The target was the bacterial ribonuclease VapC7: MIVLDTTVLVYAKGAEHPLRDPCRDLVAAIADERIAATTTAEVIQEFVHVRARRRDRSDAAALGRVTMPNCSRRYSPSIEATSKRGLTLFETTPGLEACDAVLAAVAASAGATALVSADPAFADLSDVVHVIPDAAGMVSLLGDR

The starting design was a 63-residue minibinder: GESEEEQLRELQEIYDRALESGNFDEALADIADFLAKYPDMSDEVRTAMFIVLARIIVDSKDD

The predicted pose of the binder on its target:
Amino acid sequence: MIVLDTTVLVYAKGAEHPLRDPCRDLVAAIADERIAATTTAEVIQEFVHVRARRRDRSDAAALGRVTMPNCSRRYSPSIEATSKRGLTLFETTPGLEACDAVLAAVAASAGATALVSADPAFADLSDVVHVIPDAAGMVSLLGDR
Amino acid sequence: GESEEEQLRELQEIYDRALESGNFDEALADIADFLAKYPDMSDEVRTAMFIVLARIIVDSKDD
């Protein structure tokens, strides 16, 4: 069982990008029940927000900042928006943003084989295996060497 | 809350509506509402919910 974040969902539904096809492959594997996956309510809610902003931004494309590959800092939730949950979680996973710490804690508690995210902030976790959802990551998660 | 069988039936209805309408963002909102409605859902139901979301993503049109 793996845990994934918003970046996987955004790339799978997004415009052309090197991570789009690998993220689509992962989502297809979940749909076909070839791999078990879960995430948090906060990830689903963030994905809803990303989609809603895209629909409302027909003439605001100049900013071009709905997608956030390796740029979670641009959409890093304001500390105020996640402050209550973030404060509790910072105590357990130093060096992570609050929402990332919740996700990492879920992955560790569930015994997940991987936390899949395009965000490099997860790279230094000791009790969670971080996988970037690129072509090499898909070989690691889905096999077929 | 509703029984596990009723929760699974509700997920099937969400998927069926998504297929008929082709409206991805409405289906995603239905998934978010389901998640909020059943905060104590079992691991089996949570897994089924995510499979439904994944199927909706695969079946949807590219942006």
């Amino acid at each position: 069982m793996i845990v994934l974040d918003t970046t996987v969902l955004v790339y799978a539904k997004g415009a052309e990008h090197p991570l789009r096809d690998p993220c689509r492959d992962l989502v297809a594997a979940i749909a076909d029940e070839r791999i078990a996956a879960t995430t948090t309510a906060e990830v689903i809610q963030e994905f809803v927000h990303v989609r809603a902003r895209r629909r409302d931004r027909s003439d605001a494309a100049a900013l071009g900042r709905v997608t956030m590959p390796n740029c979670s800092r641009r959409y890093s939730p304001s500390i105020e928006a996640t402050s209550k949950r973030g404060l509790t979680l910072f105590e357990t996973t130093p060096g992570l943003e609050a929402c990332d710490a919740v996700l990492a804690a879920v992955a560790a508690s569930a015994g997940a084989t991987a936390l899949v995210s395009a965000d490099p902030a997860f790279a230094d976790l000791s009790d969670v295996v971080h996988v970037i959802p690129d072509a090499a990551g898909m070989v690691s998660l889905l096999g077929d060497r | 809350g509703e029984s596990e069988e009723e929760q699974l039936r509700e997920l099937q209805e969400i998927y069926d509506r998504a297929l008929e309408s082709g409206n991805f963002d409405e289906a995603l909102a239905d998934i978010a509402d389901f998640l909020a409605k059943y905060p104590d859902m079992s691991d089996e139901v949570r897994t089924a919910m995510f499979i439904v979301l994944a199927r909706i993503i695969v079946d949807s049109k590219d942006d």

All structures and changes in binding described here were predicted by computation, and none was observed in an experiment.

The binder met the target with its second and third helices and its tail. On helix 2, F24, L28 and L35 lay along target A41, I44, F47, V48 and R51, while D25 paired with target R51 and R55. On helix 3, F50 sat among target L4, I30, A37, T39 and I44, and A54, I57 and V58 covered target V27 to A31. Binder R55 formed a salt bridge with target E33 and a hydrogen bond to the backbone of target A31. The polar tail, S60 to D63, reached target K13, R24, R51 and R54.

## Step 1

L35A/I51M/L53Y/I57V ranked worse than the starting design, which was kept. Binder Y53 reached target L9 and hydrogen-bonded to the I44 backbone, V57 found additional neighbours, and M51 stayed beside target E33. However, binder A35 no longer reached target I44, and binder F24 came away from target K13, F47 and R51. Those losses may have outweighed the gains.

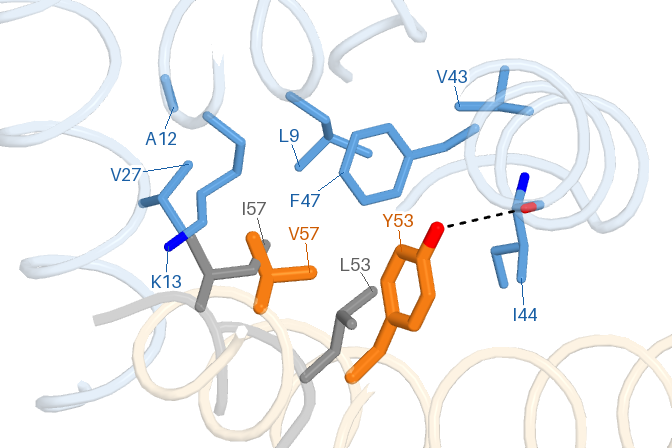
I57V and L53Y near target L9, K13, I44 and F47, with old side chains gray, new ones orange and target residues blue. The close-ups each come from a single predicted structure, whose polar contacts are dashed; the text counts only contacts that most of the models share.

## Step 2

With L35M/I57R, predicted binding was far weaker, and the binder could not be placed reliably. Binder I57 had rested against target V27, near K13. An arginine there would plausibly bring unwelcome charge to a nonpolar spot beside a lysine, although its effect was not separated from that of L35M.

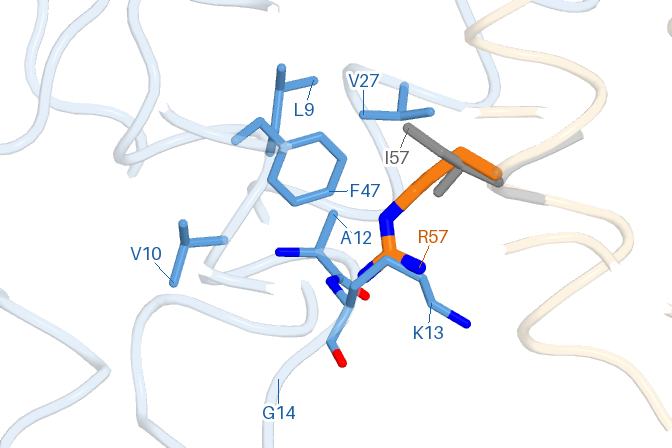
I57R, laid onto the earlier design's pose, near target L9, K13, V27 and F47.

## Step 3

L35K/F50I/I51Y/D63W was inferior by the score. Binder K35 lay against target T40 and A41 but left I44, and I50 touched only target A37 and T38. Binder Y51 added target I30, while W63 traded the aspartate's salt bridges for contact with target A12, K13, R24 and V27. Binder R55 also lost target E33. Any of these changes could have contributed.

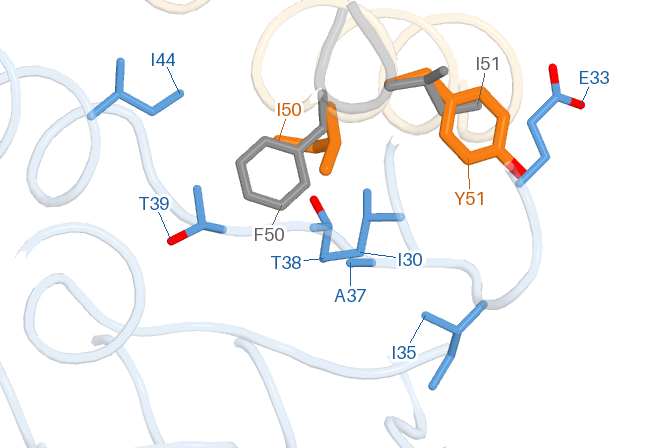
F50I and I51Y near target I30, E33, A37, T38 and T39.

## Step 4

D25L/L28A/F50Y/V58E left predicted binding essentially unchanged, so the starting design stayed. The binder settled in a different position. Its L25 exchanged salt bridges for nonpolar contact around target V48 and A52, Y50 hydrogen-bonded to target T38 and the T39 backbone, and the E58 backbone bonded to target K13. Meanwhile, binder A28 hardly reached the target and F24 lost its partners. Gains and losses may have cancelled.

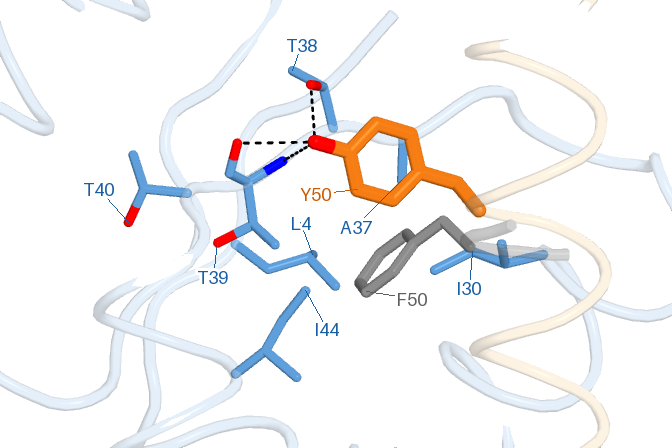
F50Y near target I30, A37, T38, T39 and I44.

## Step 5

F50L ranked better and became the best design so far. The leucine lay against target A37, T38 and T39, giving up the ring's contacts with L4, I30 and I44. Elsewhere, binder I57 gained target F47, and binder D25 lost its salt bridge to target R51. The smaller, more flexible side chain may have let helix 3 seat more comfortably. All later steps carried L50.

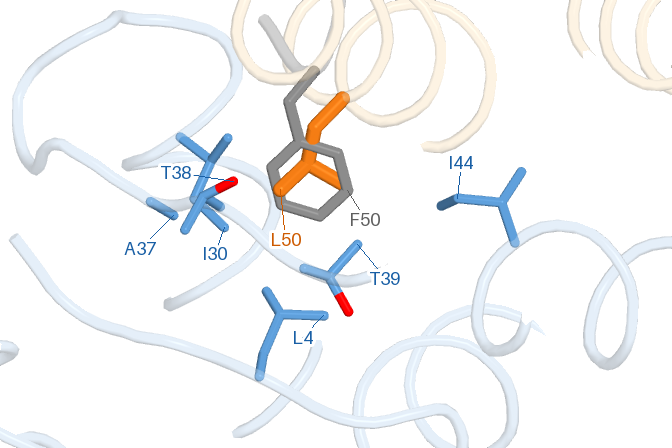
F50L among target L4, I30, A37, T38, T39 and I44.

## Step 6

Predicted binding was greatly reduced by R55L/D63Y. Binder L55 still touched target A31 but could form neither the hydrogen bond to its backbone nor the salt bridge to E33. Binder Y63 gave up the ion pairs with target K13 and R51. The binder moved, and its I57 lost target F47. Removing both charges probably left these polar edges poorly matched.

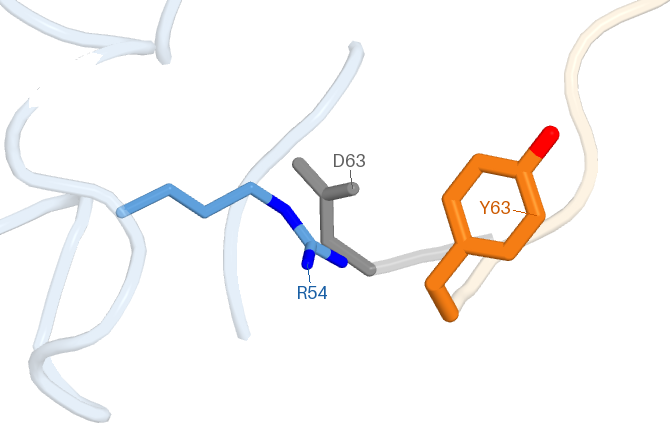
D63Y near target R54, with the old binder laid onto the new pose.

## Step 7

L28P/R46M/R55P/D62N ranked far worse and gave no dependable model of the complex. Binder L28 had lain against target F47 and R51, R46 had skirted target T38 to A41, and R55 and D62 had paired with target E33 and R24. Proline disrupts helical hydrogen bonding, so placing one in each binding helix was a likely cause.

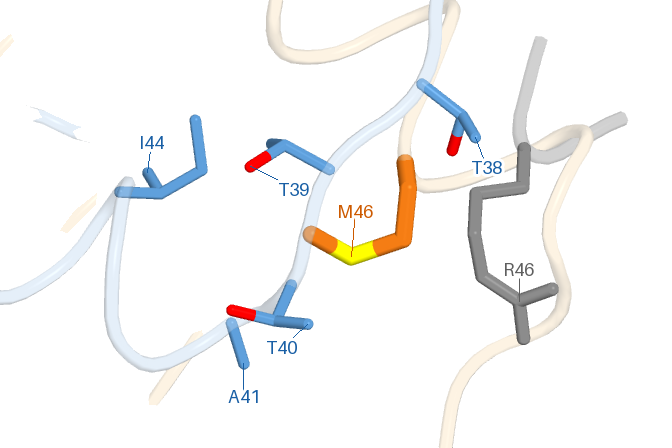
R46M near target T38, T39, T40 and A41.

## Step 8

I31R/R46L/I51K/K61L proved far inferior by the score. Binder L46 settled against target T40 and A41, and K51 formed a salt bridge with target E33 while binder R55 lost its own. Binder L61 moved from target K13 to R24, and binder D62 lost its pairing with that arginine. Binder R31 only grazed target V48, and its charge may have suited that nonpolar surface badly. The contacts did not clearly explain so large a drop.

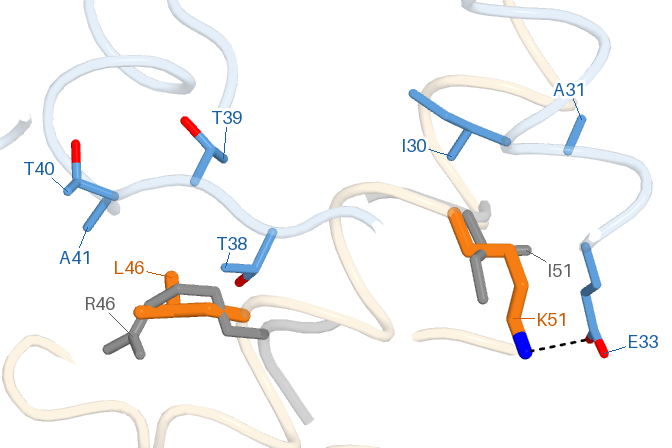
R46L and I51K near target E33, T40 and A41.

## Step 9

For A32V/L35M/P39S/D63Y, predicted binding was weaker. Binder V32 made firmer contact with target V48, M35 kept target A41 and I44, and S39 stayed clear of the interface. The visible losses were in the tail, where binder Y63 had no lasting partner and K61 and D62 released target K13 and R24. The loosened tail was one possible cause.

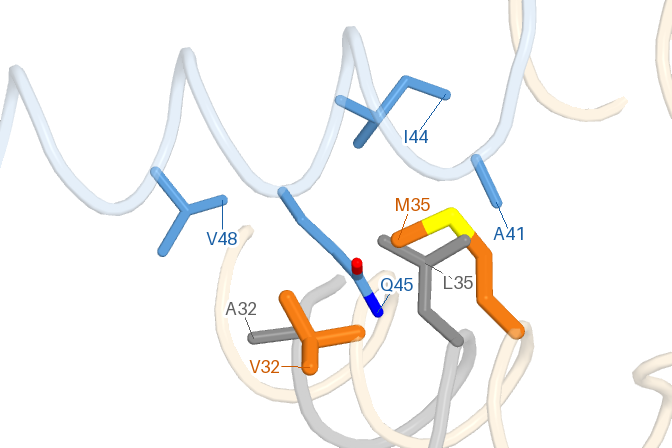
L35M and A32V near target A41, I44, Q45 and V48.

## Step 10

A54I/D63E ranked about level with the best design so far and was not adopted. Binder I54 touched target V27, I30 and A31, as the alanine had, but binder I51, I57 and V58 each lost a contact, perhaps because the added bulk lifted the helix. Binder R46 and T47 gained contacts around target T38 to A41. Binder E63 made no lasting contact, suggesting that the terminal salt bridges were dispensable.

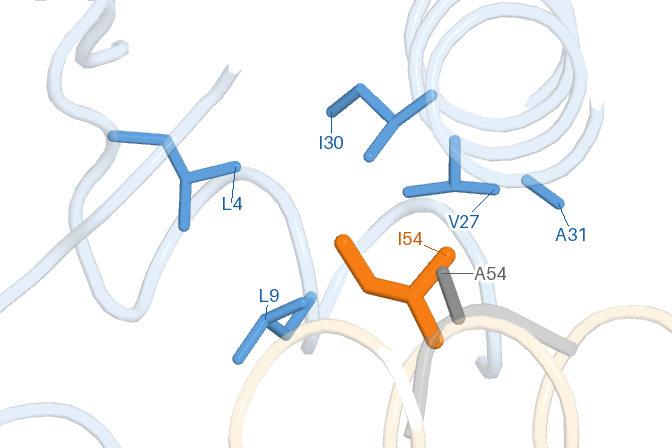
A54I near target V27, I30 and A31.

## Step 11

R55M/D62N made predicted binding much weaker, with no trustworthy placement of the binder. Binder R55 had engaged target A31 and E33, and binder D62 had paired with target R24. Both replacements removed a charge that complemented the nearby surface, and either or both could have been responsible.

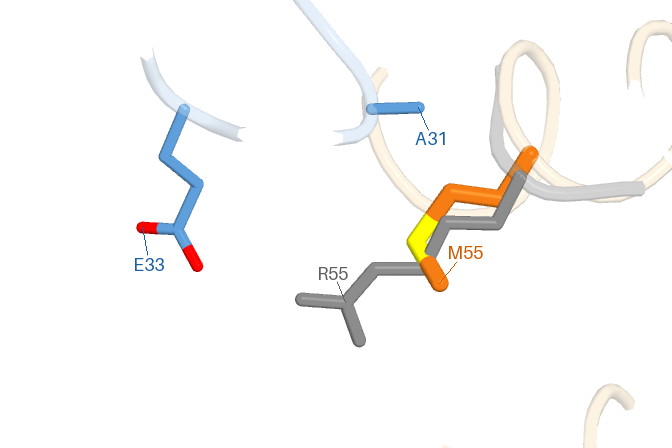
R55M, laid onto the earlier design's pose, near target A31 and E33.

## Step 12

F24Q ranked worse. The binder's phenylalanine had lain against target F47 and the long side chains of K13 and R51, whereas glutamine only brushed K13. As the sole replacement, it indicated that this patch favored a large nonpolar group, probably because a ring can cover both the target's aromatic residue and the hydrocarbon stems of its basic ones.

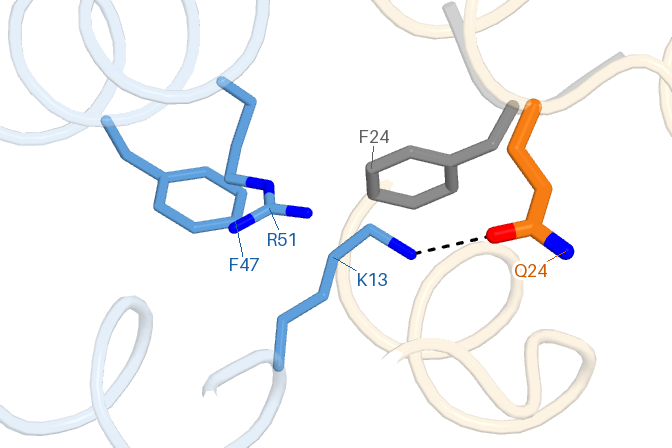
F24Q near target K13, F47 and R51.

## Step 13

After I51F, predicted binding was about the same, and I51 was retained. The ring stayed beside target E33 and added A31, while binder R46 and T47 gained contacts with target T40 and T38. Binder R55 lost both its hydrogen bond to target A31 and its salt bridge to E33. Either the gains compensated, or those bonds were worth little.

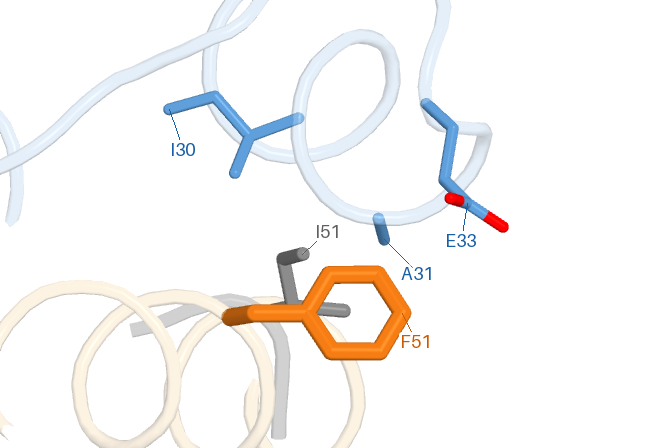
I51F near target I30, A31 and E33.

## Step 14

E2P/R55K/S60A/D63N was comparable by the score and was set aside. Binder position 2 remained away from the interface. Binder K55 kept contact with target A31 without the arginine's polar bonds, and the tail lost its bonds to target K13, R24 and R51. That so much could go suggested these particular bonds mattered little, and that lysine's positive charge might be enough at binder position 55.

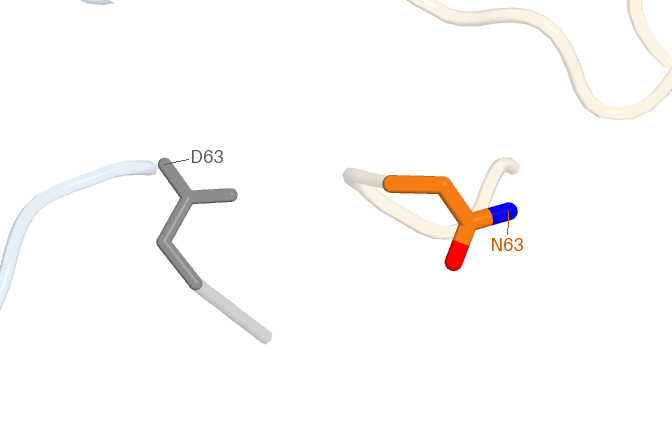
D63N, with the old binder laid onto the new pose and no target residue close enough to be drawn.

## Step 15

A32V/L53Y/A54R/I57V sharply reduced predicted binding, and the complex could not be modelled with confidence. Binder A32 had been near target V48, while L53, A54 and I57 had formed a nonpolar face against target V27, I30, A31, I44 and F47. Crowding an arginine into that face was a plausible cause, but the other replacements had also appeared in steps that ranked worse.

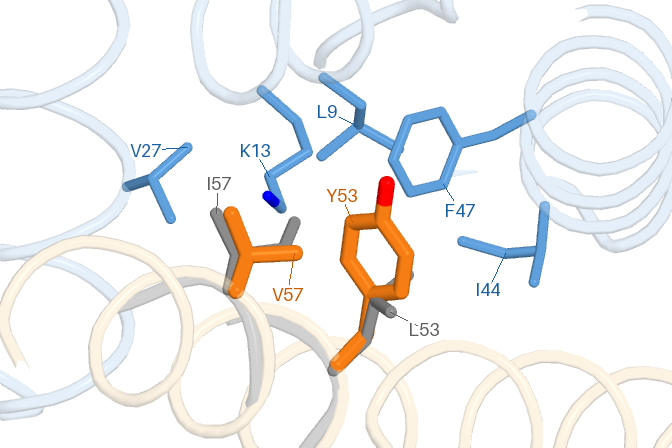
L53Y and I57V, laid onto the earlier design's pose, near target L9, V27, I44 and F47.

## Step 16

D25E/T47A was superior by the score and took over as the best design so far. Binder D25 had been paired only with target R55, whereas the longer glutamate bridged to both R51 and R55. Binder A47, like the threonine, only skimmed target A37 and T38. The glutamate's reach offered the more visible explanation, though neither replacement was tried alone.

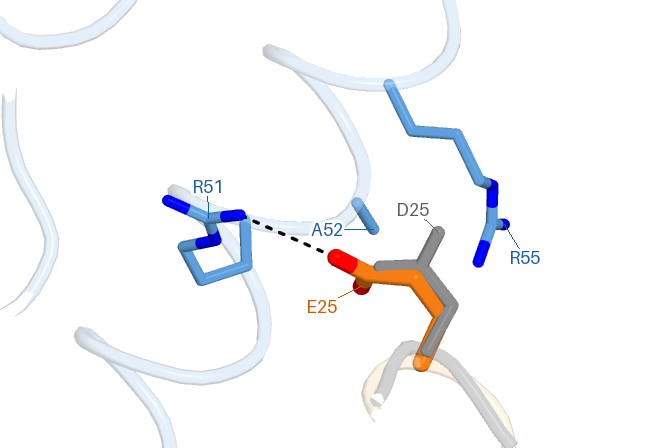
D25E near target R51, A52 and R55.

## Step 17

With E20A/L28M/R55K/D63N, predicted binding was stronger, and all were carried forward. Binder M28 kept target F47, V48 and R51 and extended to A52. Binder E25 lost its salt bridge to target R51, but the backbones of binder E25 and E26 now hydrogen-bonded to the backbone of target R53. Binder A20 made no lasting contact, K55 kept target A31 without the arginine's polar bonds, and N63 lightly touched target K13. Since R55K/D63N had been part of a neutral step, L28M or E20A seemed the likelier source of the gain.

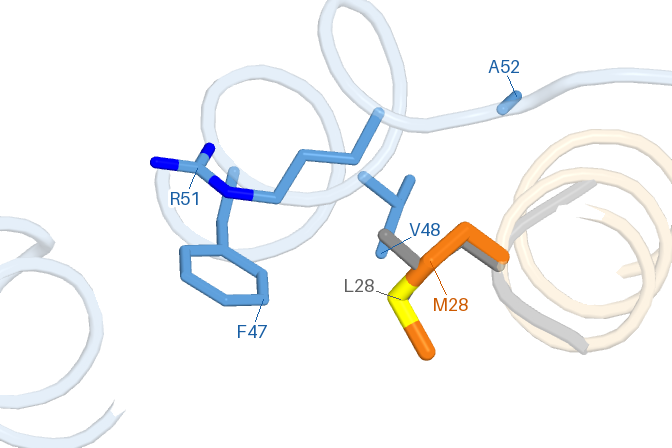
L28M near target F47, V48, R51 and A52, with the old binder laid onto the new pose.

## The final design

The best design overall carried E20A/D25E/L28M/T47A/F50L/R55K/D63N: GESEEEQLRELQEIYDRALASGNFEEAMADIADFLAKYPDMSDEVRAAMLIVLAKIIVDSKDN

It ranked far better than the start, and its interface was predicted with confidence.

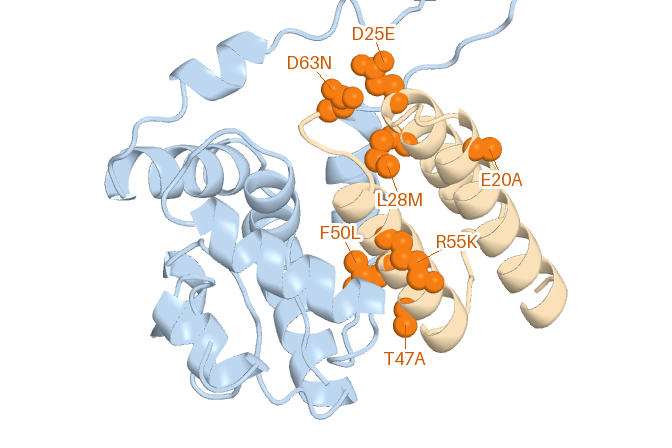
The whole final complex, with the target pale blue, the binder pale orange and the side chains that differ from the start as orange spheres.

## What the target wants from a binder

The predictions favored two helices presenting a broad nonpolar face. On binder helix 2, that meant an aromatic ring at 24 against target K13, F47 and R51, methionine at 28 reaching from target F47 to A52, and leucine at 35 against target A41 and I44. On helix 3, leucine was preferred to phenylalanine at 50, beside target A37 to T39. Binder L53, A54, I57 and V58 completed the cover over target V27 to A31, I44 and F47. Of these preferences, only those at 24 and 50 were isolated by single replacements.

At the edges, the predictions favored acidic residues facing the target's arginine-rich stretch from R51 to R55. In the final model, binder E25 and E26 bonded to target R53 through their backbones, and binder D30 and D33 paired with target R54. At binder position 55, near target E33, arginine or lysine served even without a salt bridge, whereas every variant with an uncharged residue there ranked far worse. Individual salt bridges from the tail appeared expendable.

The features to avoid were glutamine at binder position 24 and, with less certainty because they came alongside other replacements, prolines within the binding helices, basic residues at binder positions 31, 35, 54 or 57, and large aromatic residues at 53 or 63.